# Reading the interface between a minibinder and a SLAP domain protein

A tryptophan on a helix of the target, a SLAP domain-containing protein from Alkalihalobacillus, offers its broad ring to a 68-residue minibinder. The binder meets that helix and the neighbouring strands with two helices and a C-terminal tail. Every structure and outcome here is computed, with designs judged on their predicted interfaces rather than by experiment.

Target: MTLKFEEKWERTISEKDRMLFYEIYKQYPIKLHTVAFAPVRVAINHRGSLLATVLVLNGHDCEWKLNDTILHYCERGELVAVHSFSHSSLVVPPRCAMPWTFIYNSNTFQKEPELKHWEIKFL

Starting binder: NELKRLSLTVFFFQMVLLQELSDDKIEKIAKQNRKLDKLTDEDEKIKVLKEILKTARSDGDFFTVRIR

Modelled complex:
Amino acid sequence: MTLKFEEKWERTISEKDRMLFYEIYKQYPIKLHTVAFAPVRVAINHRGSLLATVLVLNGHDCEWKLNDTILHYCERGELVAVHSFSHSSLVVPPRCAMPWTFIYNSNTFQKEPELKHWEIKFL
Amino acid sequence: NELKRLSLTVFFFQMVLLQELSDDKIEKIAKQNRKLDKLTDEDEKIKVLKEILKTARSDGDFFTVRIR
């Protein structure tokens, strides 16, 4: 498994942020034949939207693409926000980890985010 | 404290720009990040991070974040 960056991010990423992602990547072993999301950073922006940066861990032997994909943002195992995501730039190569930031607008919140003990998952 | 907050704000700001397929900002972002990579002094880093966010405001972009 290797750490990869989306094309534009590869050309721009700071060394500090690159090392942050490598530290997280080392902590999360790939599970074959599944896609998982390792939590990296979370914040609320000035418009009240939740921004969650993860490593997308693709354990498949083929590319994984973000297309009409429903992802739950959960805290302590409880659903906080849900949204369907599509983005042509997120193409995760086989057996790779790739950083990505998911954005949940406040109108998708089912409860107020605490920004603690969070995860992104399917369901 | 202030360095961490500004660093996170710039991090998310630049992530959003790149993910929105804003090609005209790639070279600007790369230059800003290379400048930051050369700095070791905390006060100098804070100054550059503030300049990045100030430029975003003059371009009509405004961005702040809050975390724990």

Each trial mutates the working design, the best binder so far, which changes only when a variant outranks it.

## Along the two helices

Trial 1 makes F13Y in the first helix, where binder F13 has no lasting contact with the target. The ranking is essentially unchanged. The tyrosine finds no partner either, and the mutation is set aside.

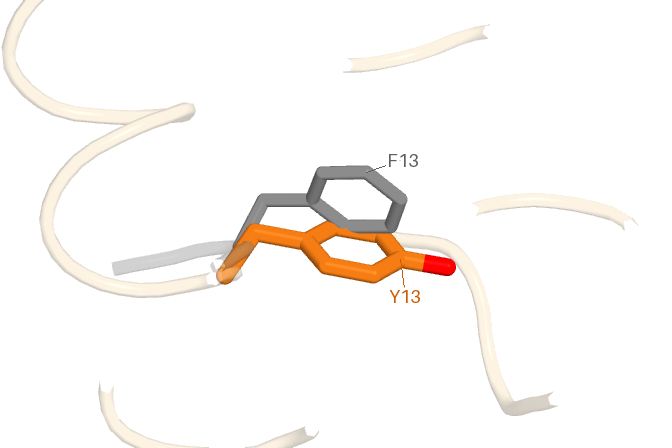
F13Y has no target residue near enough to draw; close-ups show old side chains in gray, new ones in orange and target residues in blue. Dashes in these pictures mark polar contacts in a single prediction; the text follows the consensus of the predictions, so the two can differ.

Trial 2 is L18F/I67M. Binder L18 rests against target K8, W9 and T12, and I67, in the tail, against A43. The variant ranks worse. The phenylalanine trades target K8 for I13, while the methionine stays on A43. The bulkier ring may fit poorly, though either mutation could be responsible.

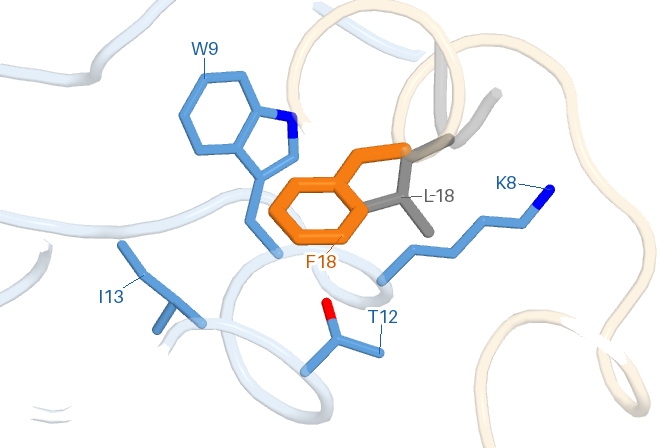
L18F beside target K8, W9, T12 and I13.

Trial 3, D37E, lengthens a second-helix residue that touches target S14 and E15 and hydrogen-bonds to the E15 backbone. A weaker binder is expected. The glutamate keeps all these contacts, so they do not explain the loss.

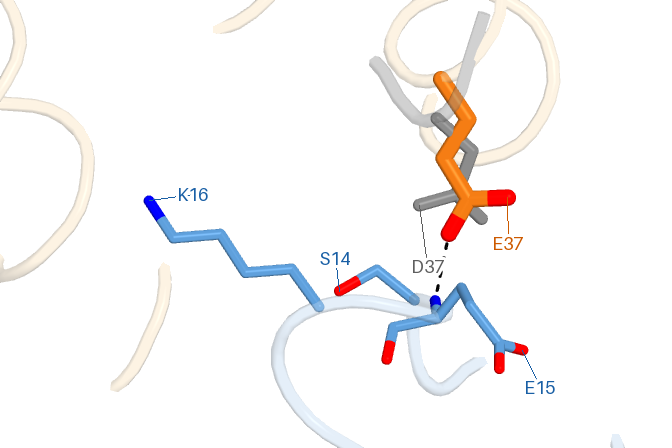
D37E with target S14, E15 and K16.

In trial 4, L8E/A30G, the original leucine leans on target R41 and the alanine on T12. The design ranks about level and is not adopted. The binder shifts, the glutamate forms no steady salt bridge with R41, and the glycine only grazes the target. Neither original contact seems essential.

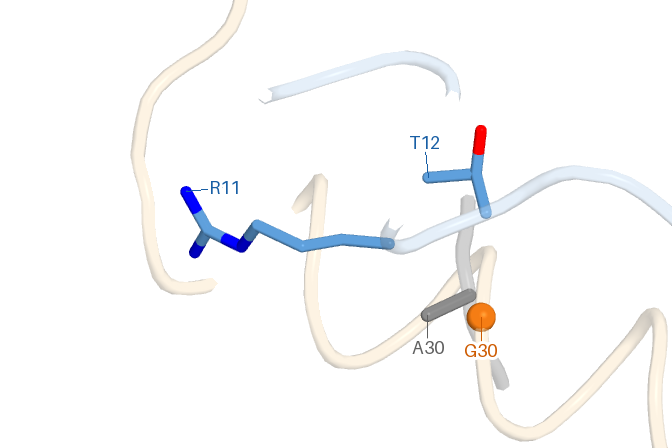
A30G near target R11 and T12.

## Around the target's tryptophan

Trial 5 introduces M15Y where the first helix meets target W9. This is expected to be a stronger binder, and becomes the working design. The tyrosine keeps the W9 contact and hydrogen-bonds to target D17. It probably suits the spot by offering a ring to the tryptophan and a hydroxyl to the carboxylate.

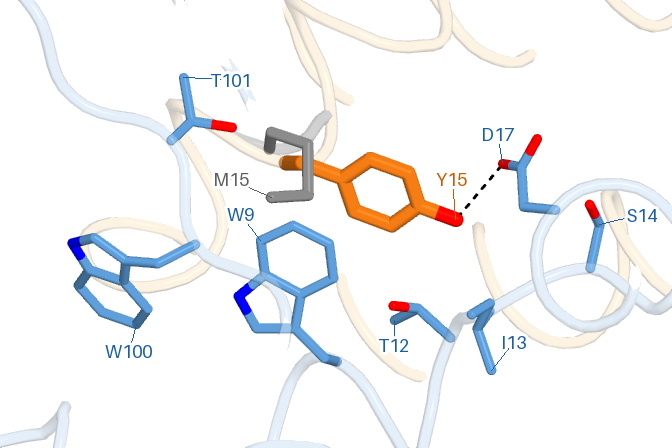
M15Y among target residues including W9, I13 and D17.

Trial 6, Y15W/A30L/V65I, replaces that tyrosine, an alanine now just brushing target R11 and T12, and a tail valine lying on A43 and N45. It ranks far worse. No reliable binding arrangement emerges, so new contacts cannot be read. Tryptophan lacks the hydroxyl that reached D17, but any of the three enlargements could be at fault.

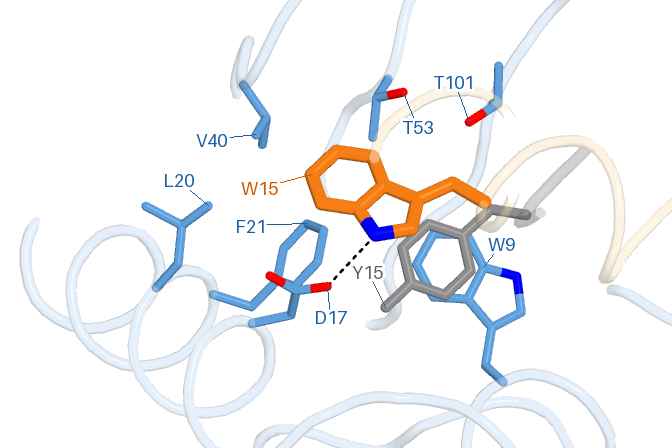
Y15W with target residues including W9, D17, L20 and F21.

## Across the strands and adjoining loops

Trial 7 is F12Y/D61Y. Binder F12 sits against target R41, V42, A43 and L51, while D61 forms a salt bridge with R47. The pair ranks worse. Binder Y12 keeps its neighbours and hydrogen-bonds to the R41 and V42 backbone, but Y61 loses hold of the target. The lost salt bridge, or the cost of taking a hydroxyl out of water, may outweigh the new bonds.

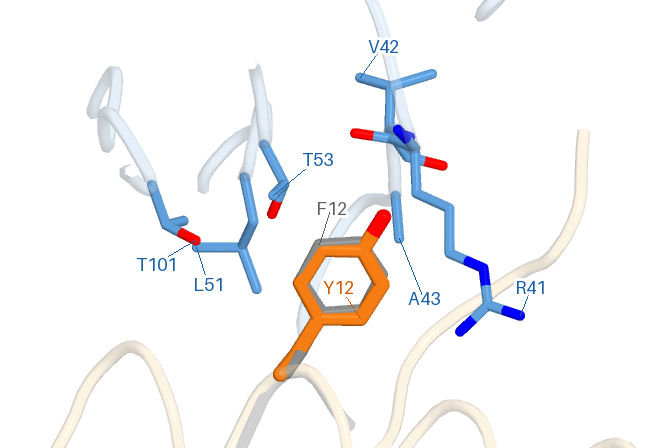
F12Y against target R41, V42, A43 and L51.

Trial 8, F12I/I29V, changes the same phenylalanine and a second-helix isoleucine touching target T12. Predicted binding is much weaker. The valine still reaches T12, but binder I12 loses R41 and V42, suggesting that a branched side chain cannot cover the strand as a flat ring does.

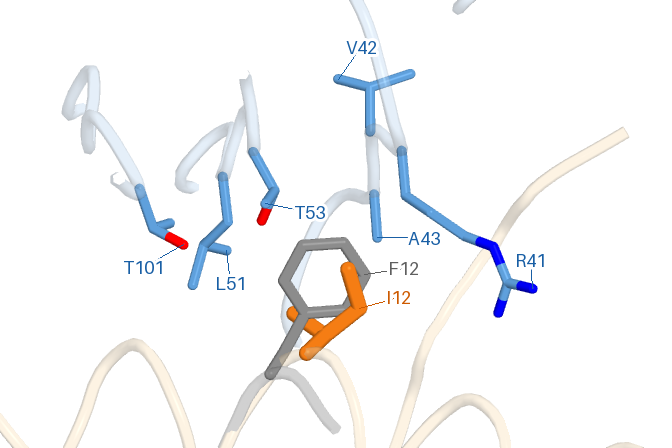
F12I with target R41, V42, A43 and L51.

Trial 9 combines F13Y/L17Y/F63Y. The first two original residues have no steady partners, and F63 only skims target H46. The variant ranks better, and all three are carried forward. Binder Y13 now touches target N45 and hydrogen-bonds to H46, Y63 settles against H46, and Y17 remains unengaged. Firmer contact with this loop plausibly helps, but F13Y alone made no difference in an earlier design, so no single mutation earns the credit.

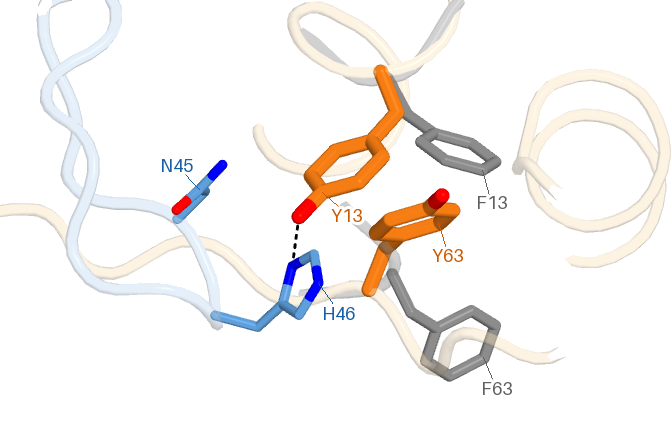
F13Y and F63Y beside target N45 and H46.

Trial 10 makes L8K/Q19T/A30H. Binder L8 touches target R41, and A30 grazes R11 and T12. Binder Q19 hydrogen-bonds to target E6 and S89 and lies against H87 and W100. The ranking drops sharply. Threonine retains only H87, lysine hardly meets R41, and histidine bonds to the R11 backbone. Losing the glutamine's polar reach is a likely cost, as may be placing a positive charge near arginine.

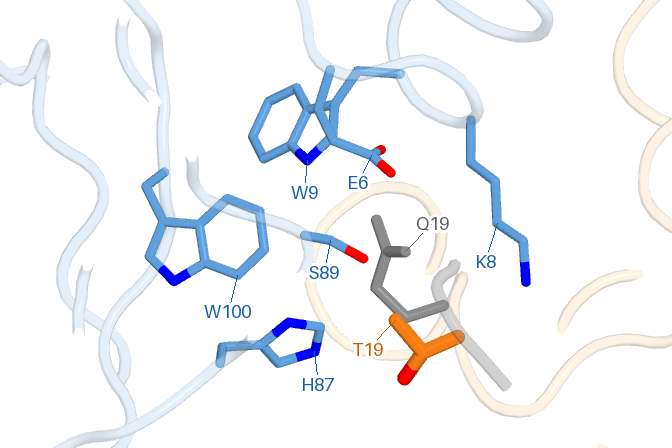
Q19T amid target E6, H87, S89 and W100.

Trial 11 is F11Y/I26V. Binder F11 nestles among target D17, F21, R41 and T53, and I26 spans K8, R11 and T12. A much weaker binder is expected. The tyrosine loses T53, the valine loses T12, and binder Q19 gives up its bonds to E6 and S89. Both positions may depend on a close nonpolar fit.

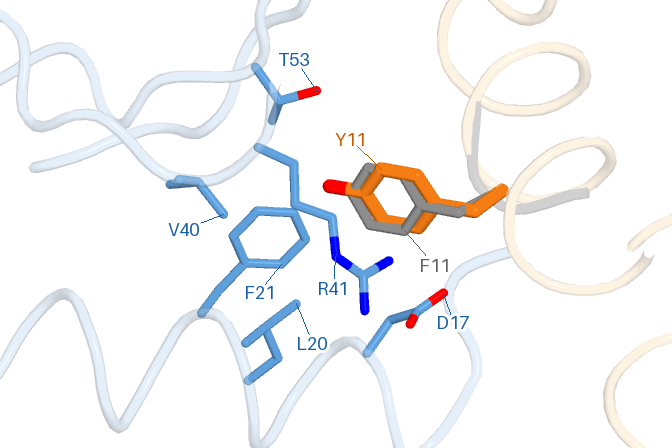
F11Y among target D17, F21, R41 and T53.

## The tail and the first helix

Trial 12, Y63N/R68T, alters a tyrosine resting on target H46 and a terminal arginine that scarcely reaches E114 and L115. It ranks much the same, leaving the working design in place. The asparagine still touches H46 and the threonine meets L115 and K116, although binder T64 loses its backbone bond to H46. Position 63 apparently does not need a ring.

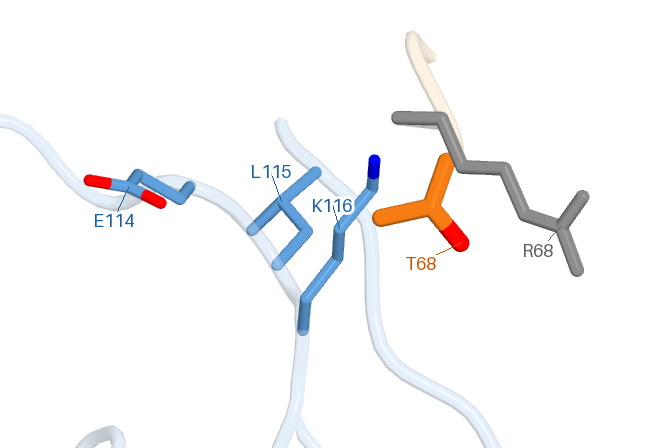
R68T near target E114, L115 and K116.

Trial 13, F12T/Y63F, changes the binder's ring on target R41, V42, A43 and L51, and its ring on H46. It ranks far worse. The phenylalanine keeps H46, whereas the threonine holds only L51. Since position 63 tolerated a greater change, the uncovered strand is the likelier cause.

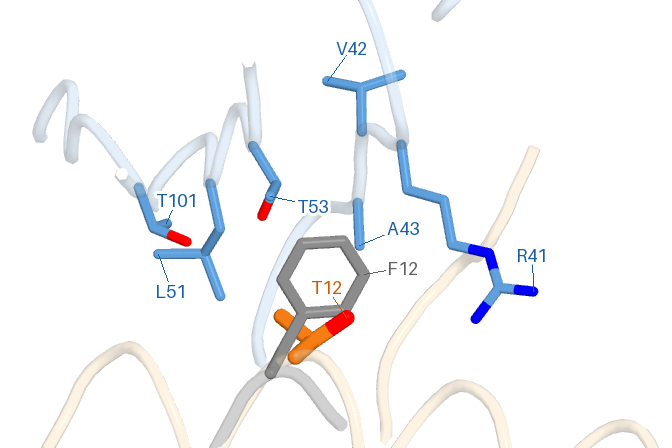
F12T with target R41, V42, A43 and L51.

Trial 14 is Y15P/I26Y. Binder Y15 touches target W9 and I13 and bonds to D17, while I26 lies across K8, R11 and T12. Expected binding weakens greatly. Proline keeps only W9, and the new tyrosine bonds to R11 but leaves K8. Besides forfeiting the D17 bond, proline probably strains the helix, since it lacks a backbone NH.

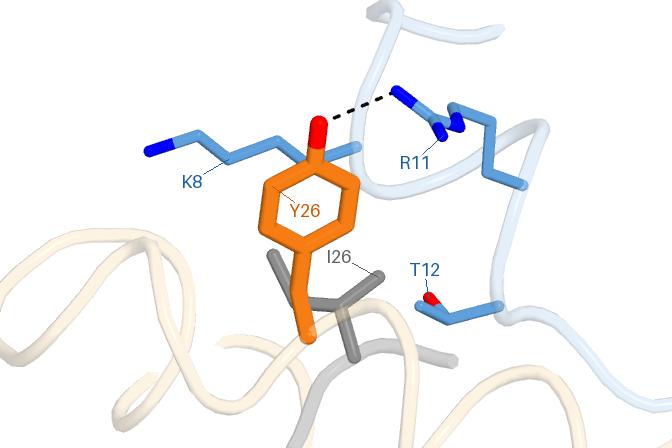
I26Y beside target K8, R11 and T12.

Trial 15, V16A/L18N, replaces a valine touching target L51, T101 and I103 and the leucine on K8, W9 and T12. The result ranks better and becomes the working design. The alanine keeps L51 and T101, and the asparagine makes only glancing contact. Meanwhile binder Y17 gains a hydrogen bond to target N45 and contact with I103, and F11 reaches L20. Less bulk may let the helix seat more favorably.

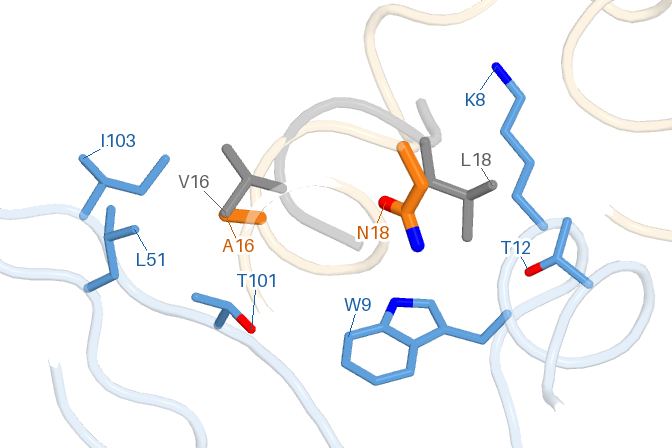
V16A and L18N with target K8, W9, T12, L51, T101 and I103.

Trial 16 pairs F12H/R68N. The phenylalanine covers target R41, V42, A43 and L51, and the arginine brushes V42, L115 and K116. A stronger binder is predicted, and both mutations stay. Histidine keeps the first three contacts, asparagine bonds to the target's E114 backbone, and binder Y13 gains a bond to the H46 backbone. A compact ring may suffice on the strand, and removing a positive charge near K116 could help, but the two effects are not separated.

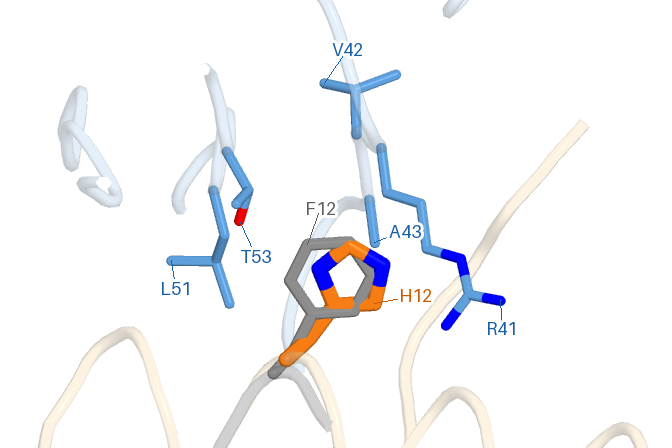
F12H against target R41, V42, A43 and L51.

Trial 17 is H12W/Y17L/V65I. The histidine lies along target R41, V42 and A43, the tyrosine bonds to N45 and touches L51 and I103, and the valine sits on A43. It ranks far worse. Tryptophan adds L51 and T53, and isoleucine adds N45, but leucine makes no lasting contact and binder Y13 loses its H46 backbone bond. Crowding and the missing tyrosine may both contribute.

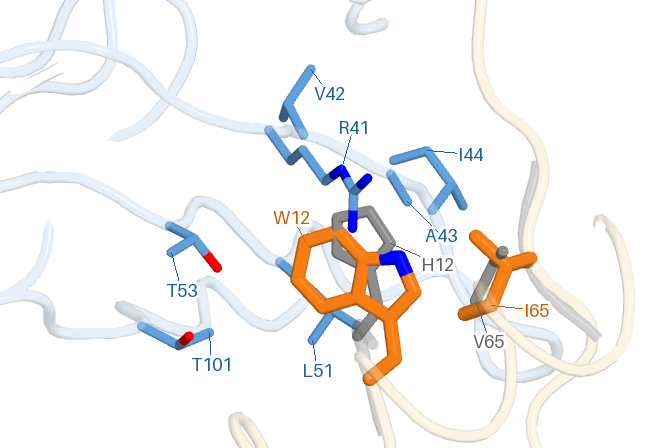
H12W and V65I with target residues including R41, A43, L51 and T53.

## What the target asks of a binder

The best design comes from trial 16. It carries F12H/F13Y/M15Y/V16A/L17Y/L18N/F63Y/R68N and ranks far better than the start, with a confidently predicted interface.

Final binder: NELKRLSLTVFHYQYAYNQELSDDKIEKIAKQNRKLDKLTDEDEKIKVLKEILKTARSDGDFYTVRIN

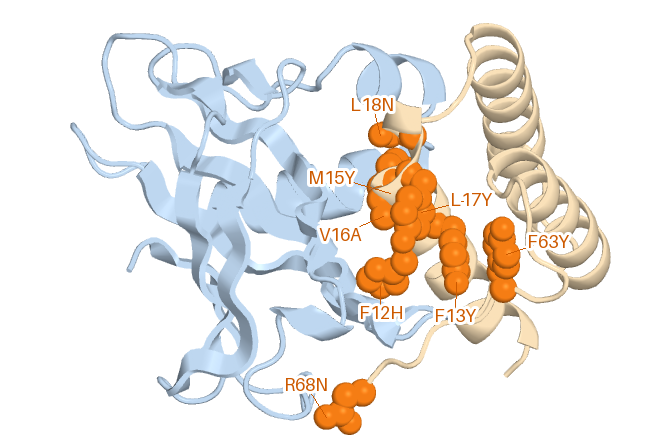
The final complex, with the target pale blue, the binder pale orange and side chains that differ from the start as orange spheres.

The predictions favor a first helix lined with well-fitted rings. Tyrosine at binder position 15, bridging target W9 and D17, is the one gain isolated by a single mutation. From combined mutations, they also favor phenylalanine at 11, histidine or phenylalanine at 12, and tyrosines at 13 and 17 to bond with target H46 and N45. Alanine at 16 and asparagine at 18 work as a pair, and glutamine at 19 reaches target E6 and S89.

In the second helix, the preferred designs keep isoleucine at 26 and aspartate at 37. Their tails form backbone bonds to target I44 and H46, with some freedom of side chain at 63 and 68. The predictions discourage branched or oversized residues at 12, proline or tryptophan at 15, shortening 19 and lengthening 37, though only the last was tested alone.